# Mutations of an antibody Fv against a LysR-family regulator

The target was a LysR-family transcriptional regulator from Gammaproteobacteria, possibly a single domain of it. Its binding site spanned helices, strands and loops, and included an acidic helical face, a hydrophobic patch and several lysines.

Target sequence: MDQLRAIKYFSKVVETGSFTKAANAFKVPPSSLSRRVSDLEKSLGATLLKRSTRIVKLTEVGQVYYDDMQQVLDQIEQSKETVRSYQTTPMGRLRISSMVGFGEKNTATTVG

Starting Fv: VH: EVQLQQSGPVLVKPGASVKISCKASGYGFYNSVTHWVRQSNGKSLEWIGRISASDGDTSYKHNFKDKASLTVDKSSSTAYMELHSLTSEDSAVYYCARLLNFYWGQGTTLTVSS VL: QAVVTQESALTTSPGETVTLTCRSSTGALTDAYQVNWVQEKPDHLFTGLIAGTSNRNPGVPARFSGSLIGDKAALTITGAQTEDEAIYFCALRLEDRWVFGGGTKLTVL

This is the structural model for those sequences.
């Protein structure tokens, strides 16, 4: 859980190019966001971001990690959509006794 | 295979608004960042702005913040750019692109004819 | 506003090494800056080559390399090929914004 938050913080720093802008997006202090990203780097044994006074730059390994983590974050979101679709399919809605469906029913194969 | 498919060419009159779409496939959209760039009169490229799909956060180049409006629709994996109060100077090819790997859409030609 | 400047045109021959440069009005392009290189081929085909000044994107041929030379960022093509004839843009990242150079047209004869 804390690792997922650190990955999101790291990703936002990459997106915005700024620890301050990333911290504002999550409504946390910049020092707290920076510390979590540093803790992530320690846990990986690698520096992901080259920090200067005004500029944030990905290291080579940081770029690889960012690309991989975008796929992980997307899979988490896709899995949430899959879970929600099961709650609207006939297999996931056996608790509804007499109500006819409210619209287009789908099979799990249409969740993309 | 990552693809960014943009809406087709548009011909409009001055003063109109237009909405250009950029549909992503082959790559996750939910946590992506879409950048918008235009290519005017031959060859120059100009960054317009970007939008983060996760939270809708936007940033614009100063001269575009009253000209362009960026949105996303997560359910259709589509980013949009709306351009307002068009003039002939807005005629250009408009591109969407992804951060870092710079996967580019095929471009949308906008012609504003007076 | 930052202005990013590139050579307007360069000519090379197959097998030769050619270096394209990118400078910024903000001052020397040190390792603190992120500079990307993008290739445009006919019919508006854009391909990202280099990210983070020196990191070759996946699938990009090894003959392309990014570096710093003096105060400038550089794209070097070692052993140019005829298909490398294209327009090359550098892009300087300033936080979440990008500033593009005017592009260098590379002719391979």
């Amino acid at each position: 859980m804390d690792q997922l938050r650190a990955i999101k913080y790291f990703s936002k720093v990459v997106e915005t190019g700024s620890f301050t802008k990333a911290a504002n997006a999550f409504k946390v202090p910049p020092s707290s966001l920076s510390r979590r990203v540093s803790d992530l780097e320690k846990s990986l044994g690698a520096t992901l971001l080259k920090r200067s006074t005004r500029i944030v730059k990905l290291t080579e390994v940081g770029q690889v990690y960012y690309d991989d983590m975008q796929q992980v974050l997307d899979q988490i979101e896709q899995s949430k959509e899959t879970v929600r679709s099961y709650q609207t399919t006939p297999m996931g809605r056996l608790r509804i006794s007499s109500m006819v469906g409210f619209g287009e029913k789908n099979t799990a194969t249409t969740v993309g | 295979e990552v693809q960014l498919q943009q809406s087709g060419p548009v011909l409009v009159k001055p003063g109109a608004s237009v909405k250009i779409s950029c549909k992503a496939s082959g790559y996750g959209f939910y946590n992506s960042v879409t950048h918008w760039v235009r290519q005017s009169n031959g060859k120059s490229l100009e960054w317009i702005g970007r939008i983060s799909a996760s939270d809708g956060d936007t940033s614009y180049k100063h001269n575009f913040k009253d000209k362009a409006s960026l949105t996303v629709d997560k359910s259709s994996s589509t980013a949009y750019m709306e351009l307002h109060s068009l003039t002939s100077e807005d005629s250009a090819v408009y591109y969407c692109a992804r951060l870092l790997n710079f996967y580019w859409g095929q471009g949308t030609t906008l012609t504003v004819s007076s | 506003q930052a202005v990013v400047t590139q050579e307007s045109a360069l000519t090379t021959s197959p097998g030769e090494t050619v270096t394209l440069t990118c400078r910024s009005s903000t001052g020397a392009l040190t390792d603190a800056y992120q500079v990307n290189w993008v290739q445009e081929k006919p019919d508006h085909l854009f391909t990202g080559l280099i990210a983070g000044t020196s990191n070759r994107n996946p699938g990009v041929p090894a003959r392309f390399s990014g570096s710093l030379i003096g105060d400038k960022a550089a794209l070097t093509i070692t052993g140019a090929q005829t298909e490398d004839e294209a327009i090359y843009f550098c892009a300087l990242r300033l936080e979440d914004r990008w500033v593009f150079g005017g592009g260098t047209k590379l002719t391979v004869l």

Numbering ran sequentially along each chain. Binder residues are marked VH or VL, and unmarked residues belong to the target. All structures and changes in binding were predicted, and none was measured. Each trial was compared with the reference, the best design up to that point.

## Trial 1: VL aspartate 96 to arginine

VL Asp96, in CDR-L3, formed a salt bridge with Lys21 and lay against Thr16, their backbones hydrogen bonded. When it came to arginine here, predicted binding got much worse.

The variant could not be placed reliably on the target and was discarded. The charge reversal probably turned attraction to Lys21 into repulsion.

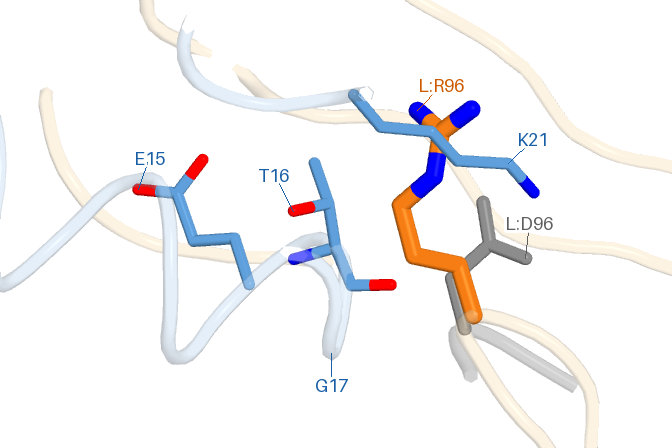
VL aspartate 96 to arginine, overlaid on the earlier design's pose, with the old side chain gray, the new one orange and target Glu15, Thr16, Gly17 and Lys21 blue. Dashes in these pictures mark polar contacts in a single prediction; only those that persist from model to model count as bonds in the text.

## Trial 2: VH tyrosine 30 to arginine

VH Tyr30, in CDR-H1, rested against Glu77, Gln78 and Glu81 and made a backbone hydrogen bond to Asp74. Arginine was predicted to be beneficial for binding relative to the reference.

It kept the backbone bond, packed along the same helix and added salt bridges to Asp74 and Glu81, while VH Arg98 gained one to Asp67. A long cationic side chain apparently suited this acidic face. The variant became the reference.

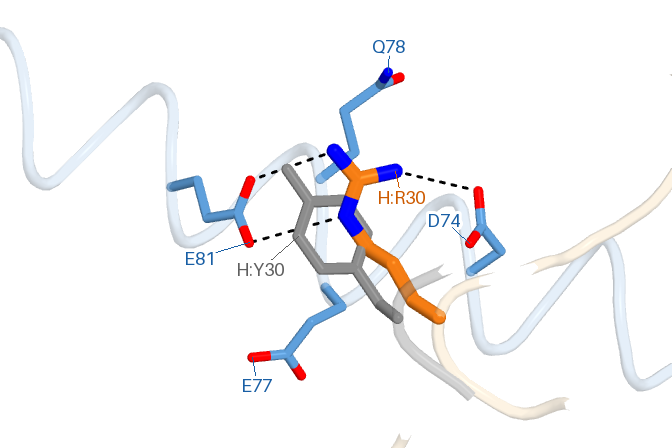
VH tyrosine 30 to arginine, with target Asp74, Glu77, Gln78 and Glu81.

## Trial 3: VH glycine 28 to serine and VH leucine 99 to isoleucine

VH Gly28 only grazed Gln70, Gln71 and Asp74, and VH Leu99 had no consistent partner. With both mutations introduced, the computed verdict was severe impairment.

VH Ser28 met Gln70 and Asp74, and VH Ile99 met Glu15, but VH Phe29 and VH Arg30 lost their backbone bonds to Asp74. Replacing glycine may have displaced CDR-H1, although neither mutation was tested alone. Both were dropped.

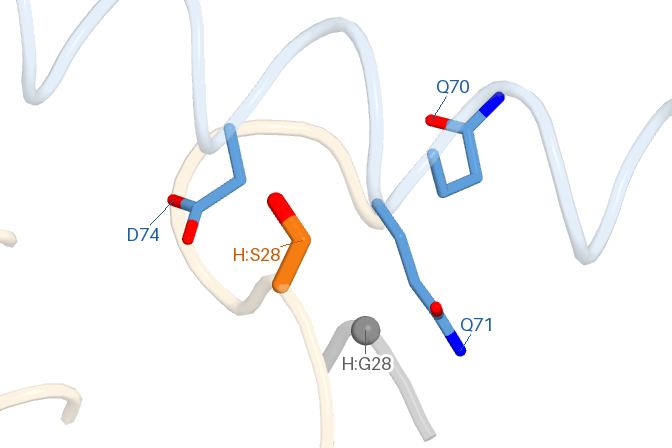
VH glycine 28 to serine, with target Gln70, Gln71 and Asp74.

## Trial 4: VL glutamine 34 to tryptophan

VL Gln34, in CDR-L1, made no persistent contact with the target. Tryptophan left the Fv a roughly equal binder in the prediction.

The indole settled against Lys57 and Leu58, while VL Gly52 lost its backbone bond to Lys57. Gain and loss plausibly cancelled, and the reference stood.

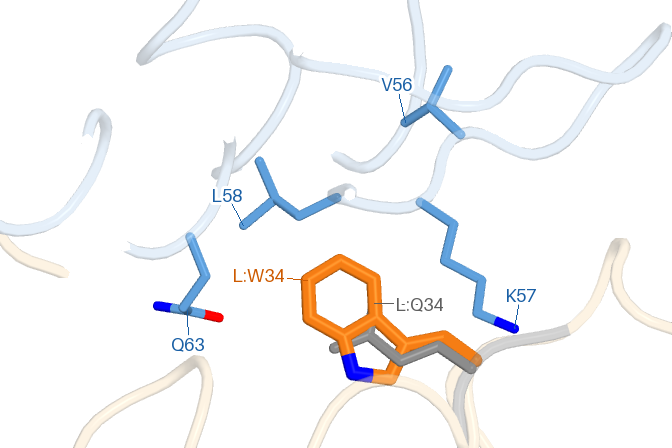
VL glutamine 34 to tryptophan, with target Val56, Lys57, Leu58 and Gln63.

## Trial 5: VH serine 52 to asparagine and VL aspartate 96 to glutamine

VH Ser52, in CDR-H2, hydrogen bonded to Glu15, while VL Asp96 contacted Thr16 and paired with Lys21. Modelling suggested that the mutations rendered the Fv far less potent at binding.

Both amides made only glancing contact, and the Lys21 salt bridge disappeared, as did that between VH Asp55 and Lys12. Losing these charge pairs probably contributed, and neither mutation was kept.

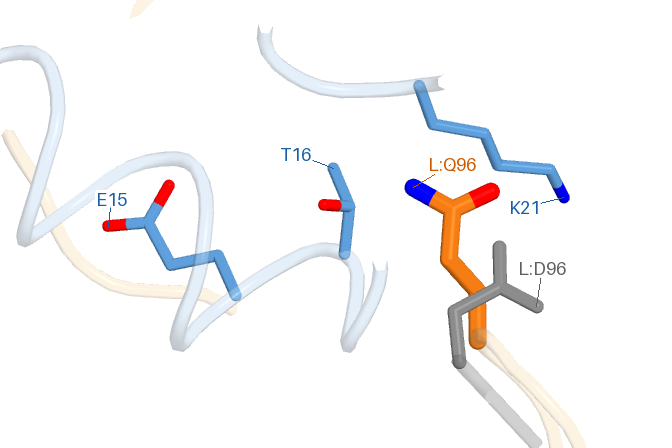
VL aspartate 96 to glutamine, with target Glu15, Thr16 and Lys21.

## Trial 6: VL tyrosine 33 to histidine

In the reference, VL Tyr33 lightly brushed target Ile55 and Lys57. The computed reading of histidine was a probable loss in affinity.

The smaller, more polar ring found no lasting contact, and VH Arg30 slipped from Glu77. Such modest changes did not clearly explain the result. Tyrosine was retained.

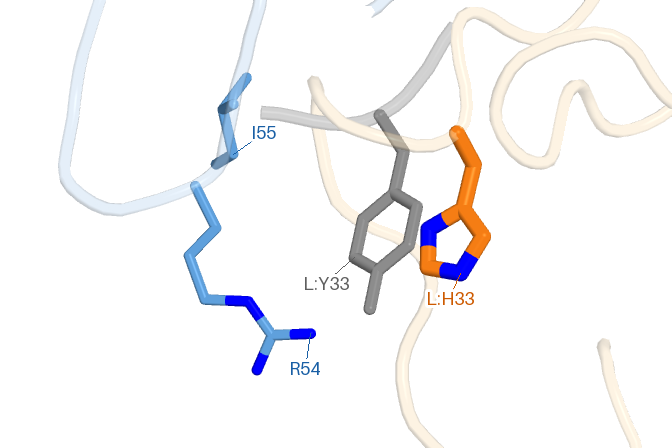
VL tyrosine 33 to histidine, with target Arg54 and Ile55.

## Trial 7: VL threonine 53 to glycine and VL arginine 93 to histidine

VL Thr53 hydrogen bonded to Lys57, and VL Arg93 to the backbone of Val14 and Glu15. As for this pair of mutations, predicted binding got far worse.

Those bonds vanished, along with the one from VH Phe29 to Asp74. Glycine lacked the hydroxyl, and histidine was probably too short to replace arginine, but their effects were not separated. The reference was unchanged.

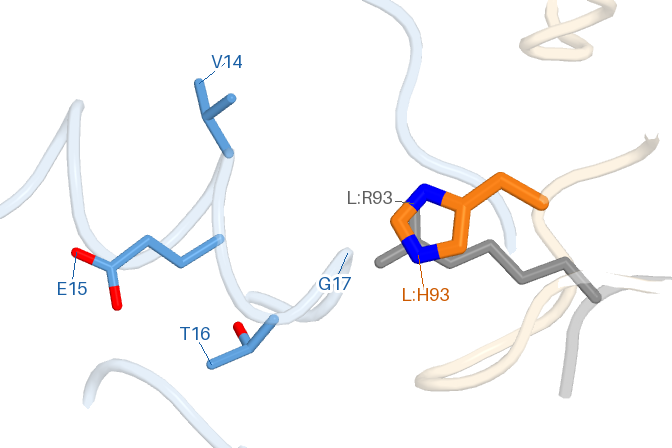
VL arginine 93 to histidine, with target Val14, Glu15, Thr16 and Gly17.

## Trial 8: VH arginine 30 to serine and VH serine 52 to lysine

VH Arg30 formed salt bridges with Asp74 and Glu81, and VH Ser52 bonded to Glu15. Together, the mutations were predicted to be highly detrimental to binding.

No dependable complex emerged, and the pair was rejected. Serine could not supply the arginine's charge, and lysine may have crowded the space beside Glu15.

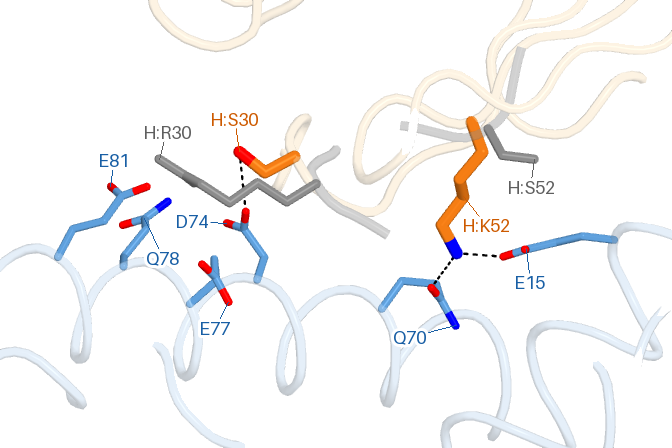
VH arginine 30 to serine and VH serine 52 to lysine, with target Glu15, Gln70, Asp74, Glu77, Gln78 and Glu81.

## Trial 9: VH glycine 28 to lysine, VL alanine 32 to glutamate and VL arginine 93 to glutamate

VH Gly28 skimmed Gln70, Gln71 and Asp74, VL Ala32 just reached target Ser52 and Ile55, and VL Arg93 bonded to the backbone of Val14 and Glu15. With all three mutations introduced, the predicted verdict was heavy impairment.

The binding geometry was uncertain, and none was retained. Glutamate's inability to donate hydrogen bonds to backbone carbonyls was one possible cause, and crowding at VH position 28 another.

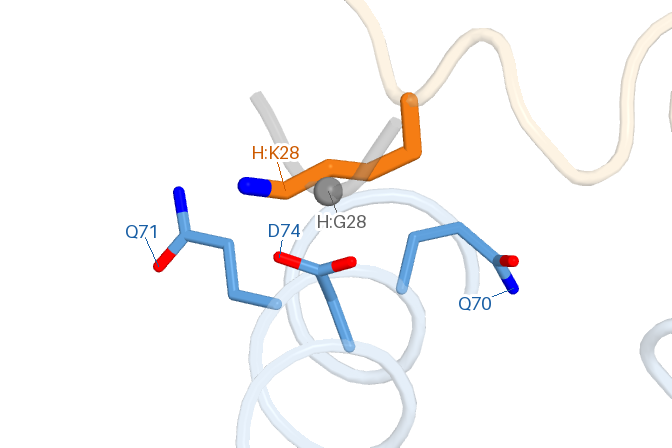
VH glycine 28 to lysine, with target Gln70, Gln71 and Asp74.

## Trial 10: VH asparagine 31 to leucine

VH Asn31 lay against Leu73 and hydrogen bonded to its backbone. Leucine left the Fv a weaker predicted binder.

It touched Leu73 and Glu77 but lacked that bond, and VH Arg30 lost its contact with Glu77. The added packing apparently fell short of repaying these losses, so asparagine stayed.

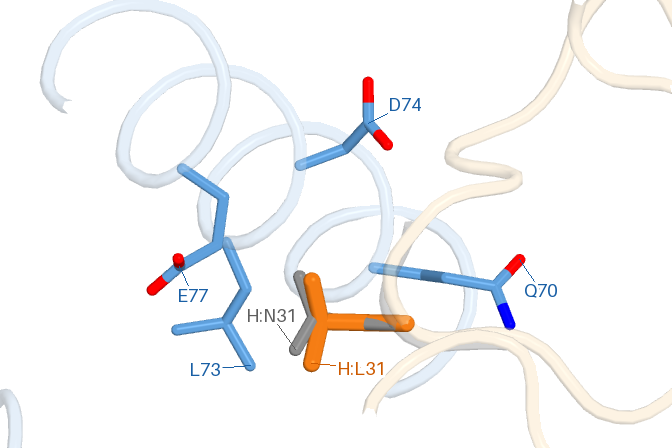
VH asparagine 31 to leucine, with target Gln70, Leu73, Asp74 and Glu77.

## Trial 11: VH serine 52 to lysine

VH Ser52 sat against Glu15 and hydrogen bonded to it. Lysine alone was expected to render the Fv much less potent at binding than the reference.

It formed a salt bridge with Glu15, and VL gained contacts with Lys50 and Lys57, yet CDR-H1 lost contacts with Leu73, Asp74 and Glu77. The longer side chain may have tilted the Fv, outweighing the favorable charge pair. It was not kept.

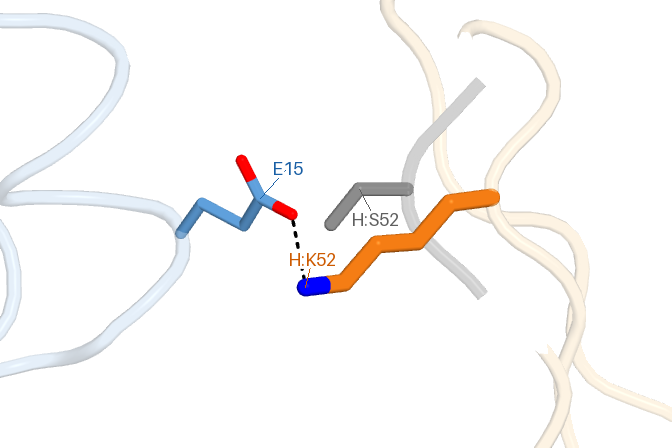
VH serine 52 to lysine, with target Glu15.

## Trial 12: VL alanine 32 to valine and VL asparagine 55 to isoleucine

VL Ala32 scarcely reached target Ser52 and Ile55, while VL Asn55, in CDR-L2, rested on Glu60. The computed reading of this pair was a probable gain in affinity.

VL Val32 now packed against target Ile55, and VL Ile55 kept the Glu60 contact, although VH Arg98 lost its bridge to Asp67. The branched side chains plausibly buried more nonpolar surface, but neither could be credited alone. Both entered the reference.

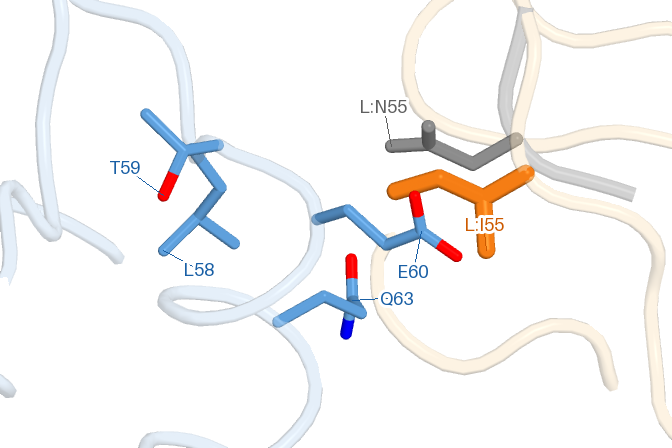
VL asparagine 55 to isoleucine, with target Leu58, Thr59, Glu60 and Gln63.

## Trial 13: VH arginine 30 to tyrosine and VL glutamine 34 to tyrosine

VH Arg30 paired with Asp74 and Glu81, and VL Gln34 now grazed Lys57, Leu58 and Gln63. When it came to the two tyrosines, modelled binding got much worse.

VL Tyr34 met Lys57 and hydrogen bonded to Gln63, while VH Tyr30 lay along the acidic helix without salt bridges. Their loss probably mattered, consistent with trial 2, though a cost from VL Tyr34 remained possible. The reference stood.

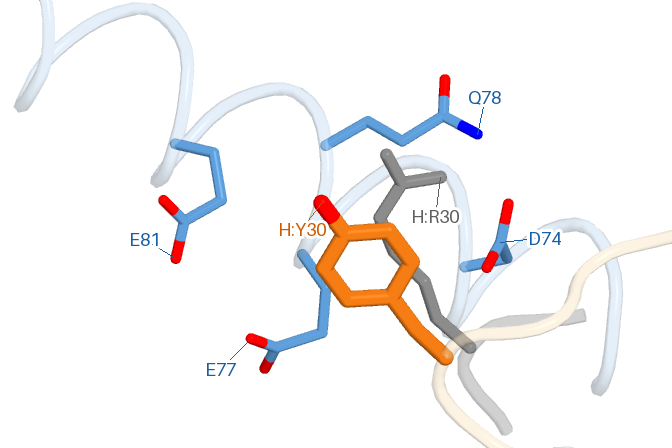
VH arginine 30 to tyrosine, with target Asp74, Glu77, Gln78 and Glu81.

## Trial 14: VH phenylalanine 29 to arginine and VL glycine 52 to arginine

VH Phe29 and VL Gly52 made backbone hydrogen bonds to Asp74 and Lys57, respectively. The arginines were predicted to be strongly detrimental to binding.

Both bonds were lost. VL Arg52 instead engaged Gln63, and some contacts appeared elsewhere, but CDR-H3 lost hydrogen bonds to Gln63 and Asp67. VL Arg52 may have competed with that loop, while removing phenylalanine may have unsettled CDR-H1. Neither mutation was carried forward.

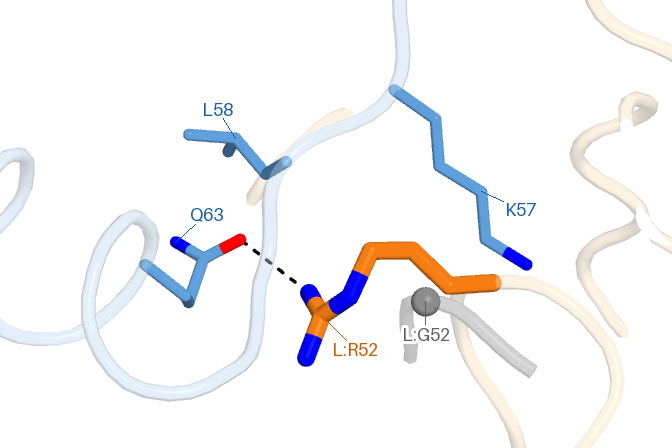
VL glycine 52 to arginine, with target Lys57, Leu58 and Gln63.

## Trial 15: VH asparagine 31 to tyrosine, VH leucine 100 to isoleucine and VL glutamine 34 to tryptophan

VH Asn31 bonded to Gln70 and Leu73, VH Leu100 touched Val14 and made a backbone bond to Gln63, and VL Gln34 brushed Lys57, Leu58 and Gln63. With these mutations introduced, the computed verdict was improvement.

VH Tyr31 kept the Gln70 backbone bond and covered Leu73 and Glu77. VH Ile100 packed against Leu58 and Tyr66, VL Trp34 against Lys57 and Leu58, and VH Leu99 against Val14. VH Arg98 regained Asp67.

Broader packing apparently outweighed the lost hydrogen bonds, including those from CDR-L2 to Lys57. No single mutation could be credited, and the tryptophan alone had appeared neutral in an earlier reference. All three were adopted.

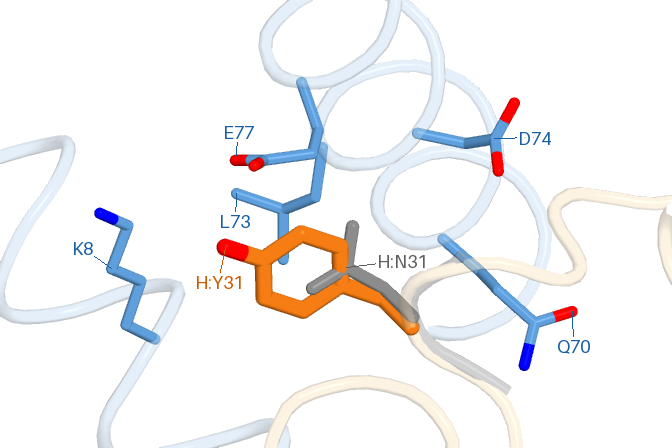
VH asparagine 31 to tyrosine, with target Lys8, Gln70, Leu73, Asp74 and Glu77.

## Trial 16: VH arginine 98 to lysine and VL aspartate 31 to glycine

VH Arg98 paired with Asp67 and bonded to Gln70, while VL Asp31 formed salt bridges with Lys50 and Lys57. The mutations left the Fv about as good a predicted binder as before.

VH Lys98 hardly reached Asp67, and VL Gly31 kept only the backbone bond to Lys57. The contacts did not explain this tolerance, though exposed salt bridges often contribute little net energy. The reference was retained.

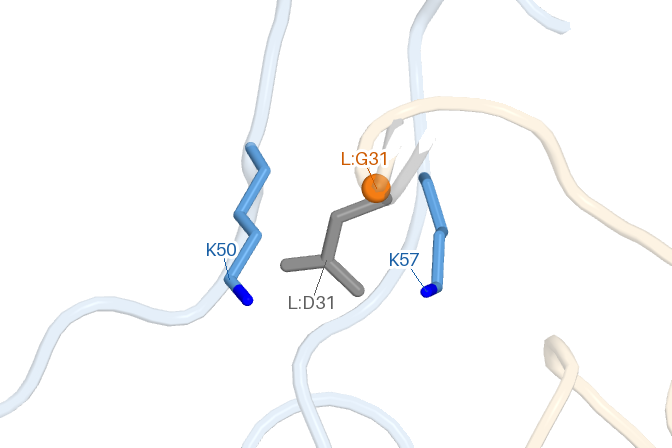
VL aspartate 31 to glycine, with target Lys50 and Lys57.

## Trial 17: VH glycine 26 to phenylalanine and VH glycine 28 to isoleucine

VH Gly26 had no regular partner, and VH Gly28 lightly touched Gln70, Gln71 and Asp74. The prediction suggested that these mutations rendered the Fv less potent at binding.

VH Phe26 found no partner either. VH Ile28 pressed against those helix residues, but VH Phe29 and VH Arg30 lost their backbone bonds to Asp74, as in trial 3. The loop probably needed glycine's small size or flexibility, and both mutations were dropped.

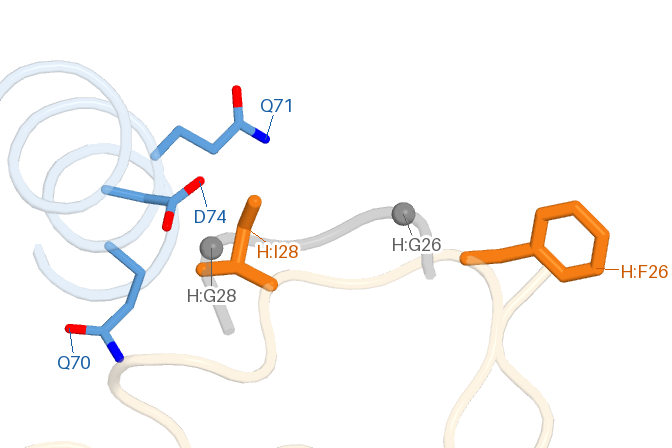
VH glycine 28 to isoleucine and VH glycine 26 to phenylalanine, with target Gln70, Gln71 and Asp74.

## The resulting design and the target's preferences

The best design came from trial 15 and was predicted to bind far better than the starting Fv. It carried VH tyrosine 30 to arginine, VH asparagine 31 to tyrosine, VH leucine 100 to isoleucine, VL alanine 32 to valine, VL glutamine 34 to tryptophan and VL asparagine 55 to isoleucine.

Final Fv: VH: EVQLQQSGPVLVKPGASVKISCKASGYGFRYSVTHWVRQSNGKSLEWIGRISASDGDTSYKHNFKDKASLTVDKSSSTAYMELHSLTSEDSAVYYCARLINFYWGQGTTLTVSS VL: QAVVTQESALTTSPGETVTLTCRSSTGALTDVYWVNWVQEKPDHLFTGLIAGTSIRNPGVPARFSGSLIGDKAALTITGAQTEDEAIYFCALRLEDRWVFGGGTKLTVL

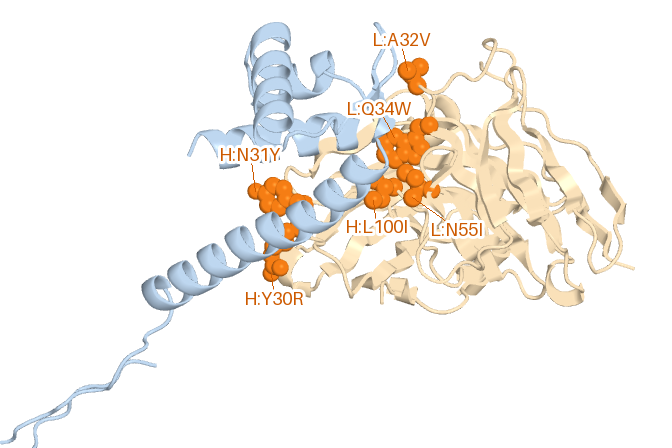
The whole final complex, with the target pale blue, the binder pale orange and side chains differing from the start as orange spheres.

The predictions most clearly favored arginine at VH 30, facing Asp74 and Glu81, and a small hydrogen-bonding serine at VH 52, beside Glu15. They also preferred tyrosine to histidine at VL 33, and an acid at VL 96, opposite Lys21. Combined mutations suggested keeping glycine at VH 28 and a long hydrogen-bond donor at VL 93.

Nonpolar and aromatic packing was favored in groups: VL Val32 with VL Ile55, against target Ile55 and Glu60, and VH Tyr31 with VH Ile100 and VL Trp34, over Leu73, Tyr66 and Leu58. The salt bridges of VH Arg98 and VL Asp31 appeared dispensable.

The predictions argued against arginine at VL 96, lysine at VH 52 and leucine at VH 31. More generally, they disfavored new local contacts that came at the expense of the backbone bonds between CDR-H1 and Asp74.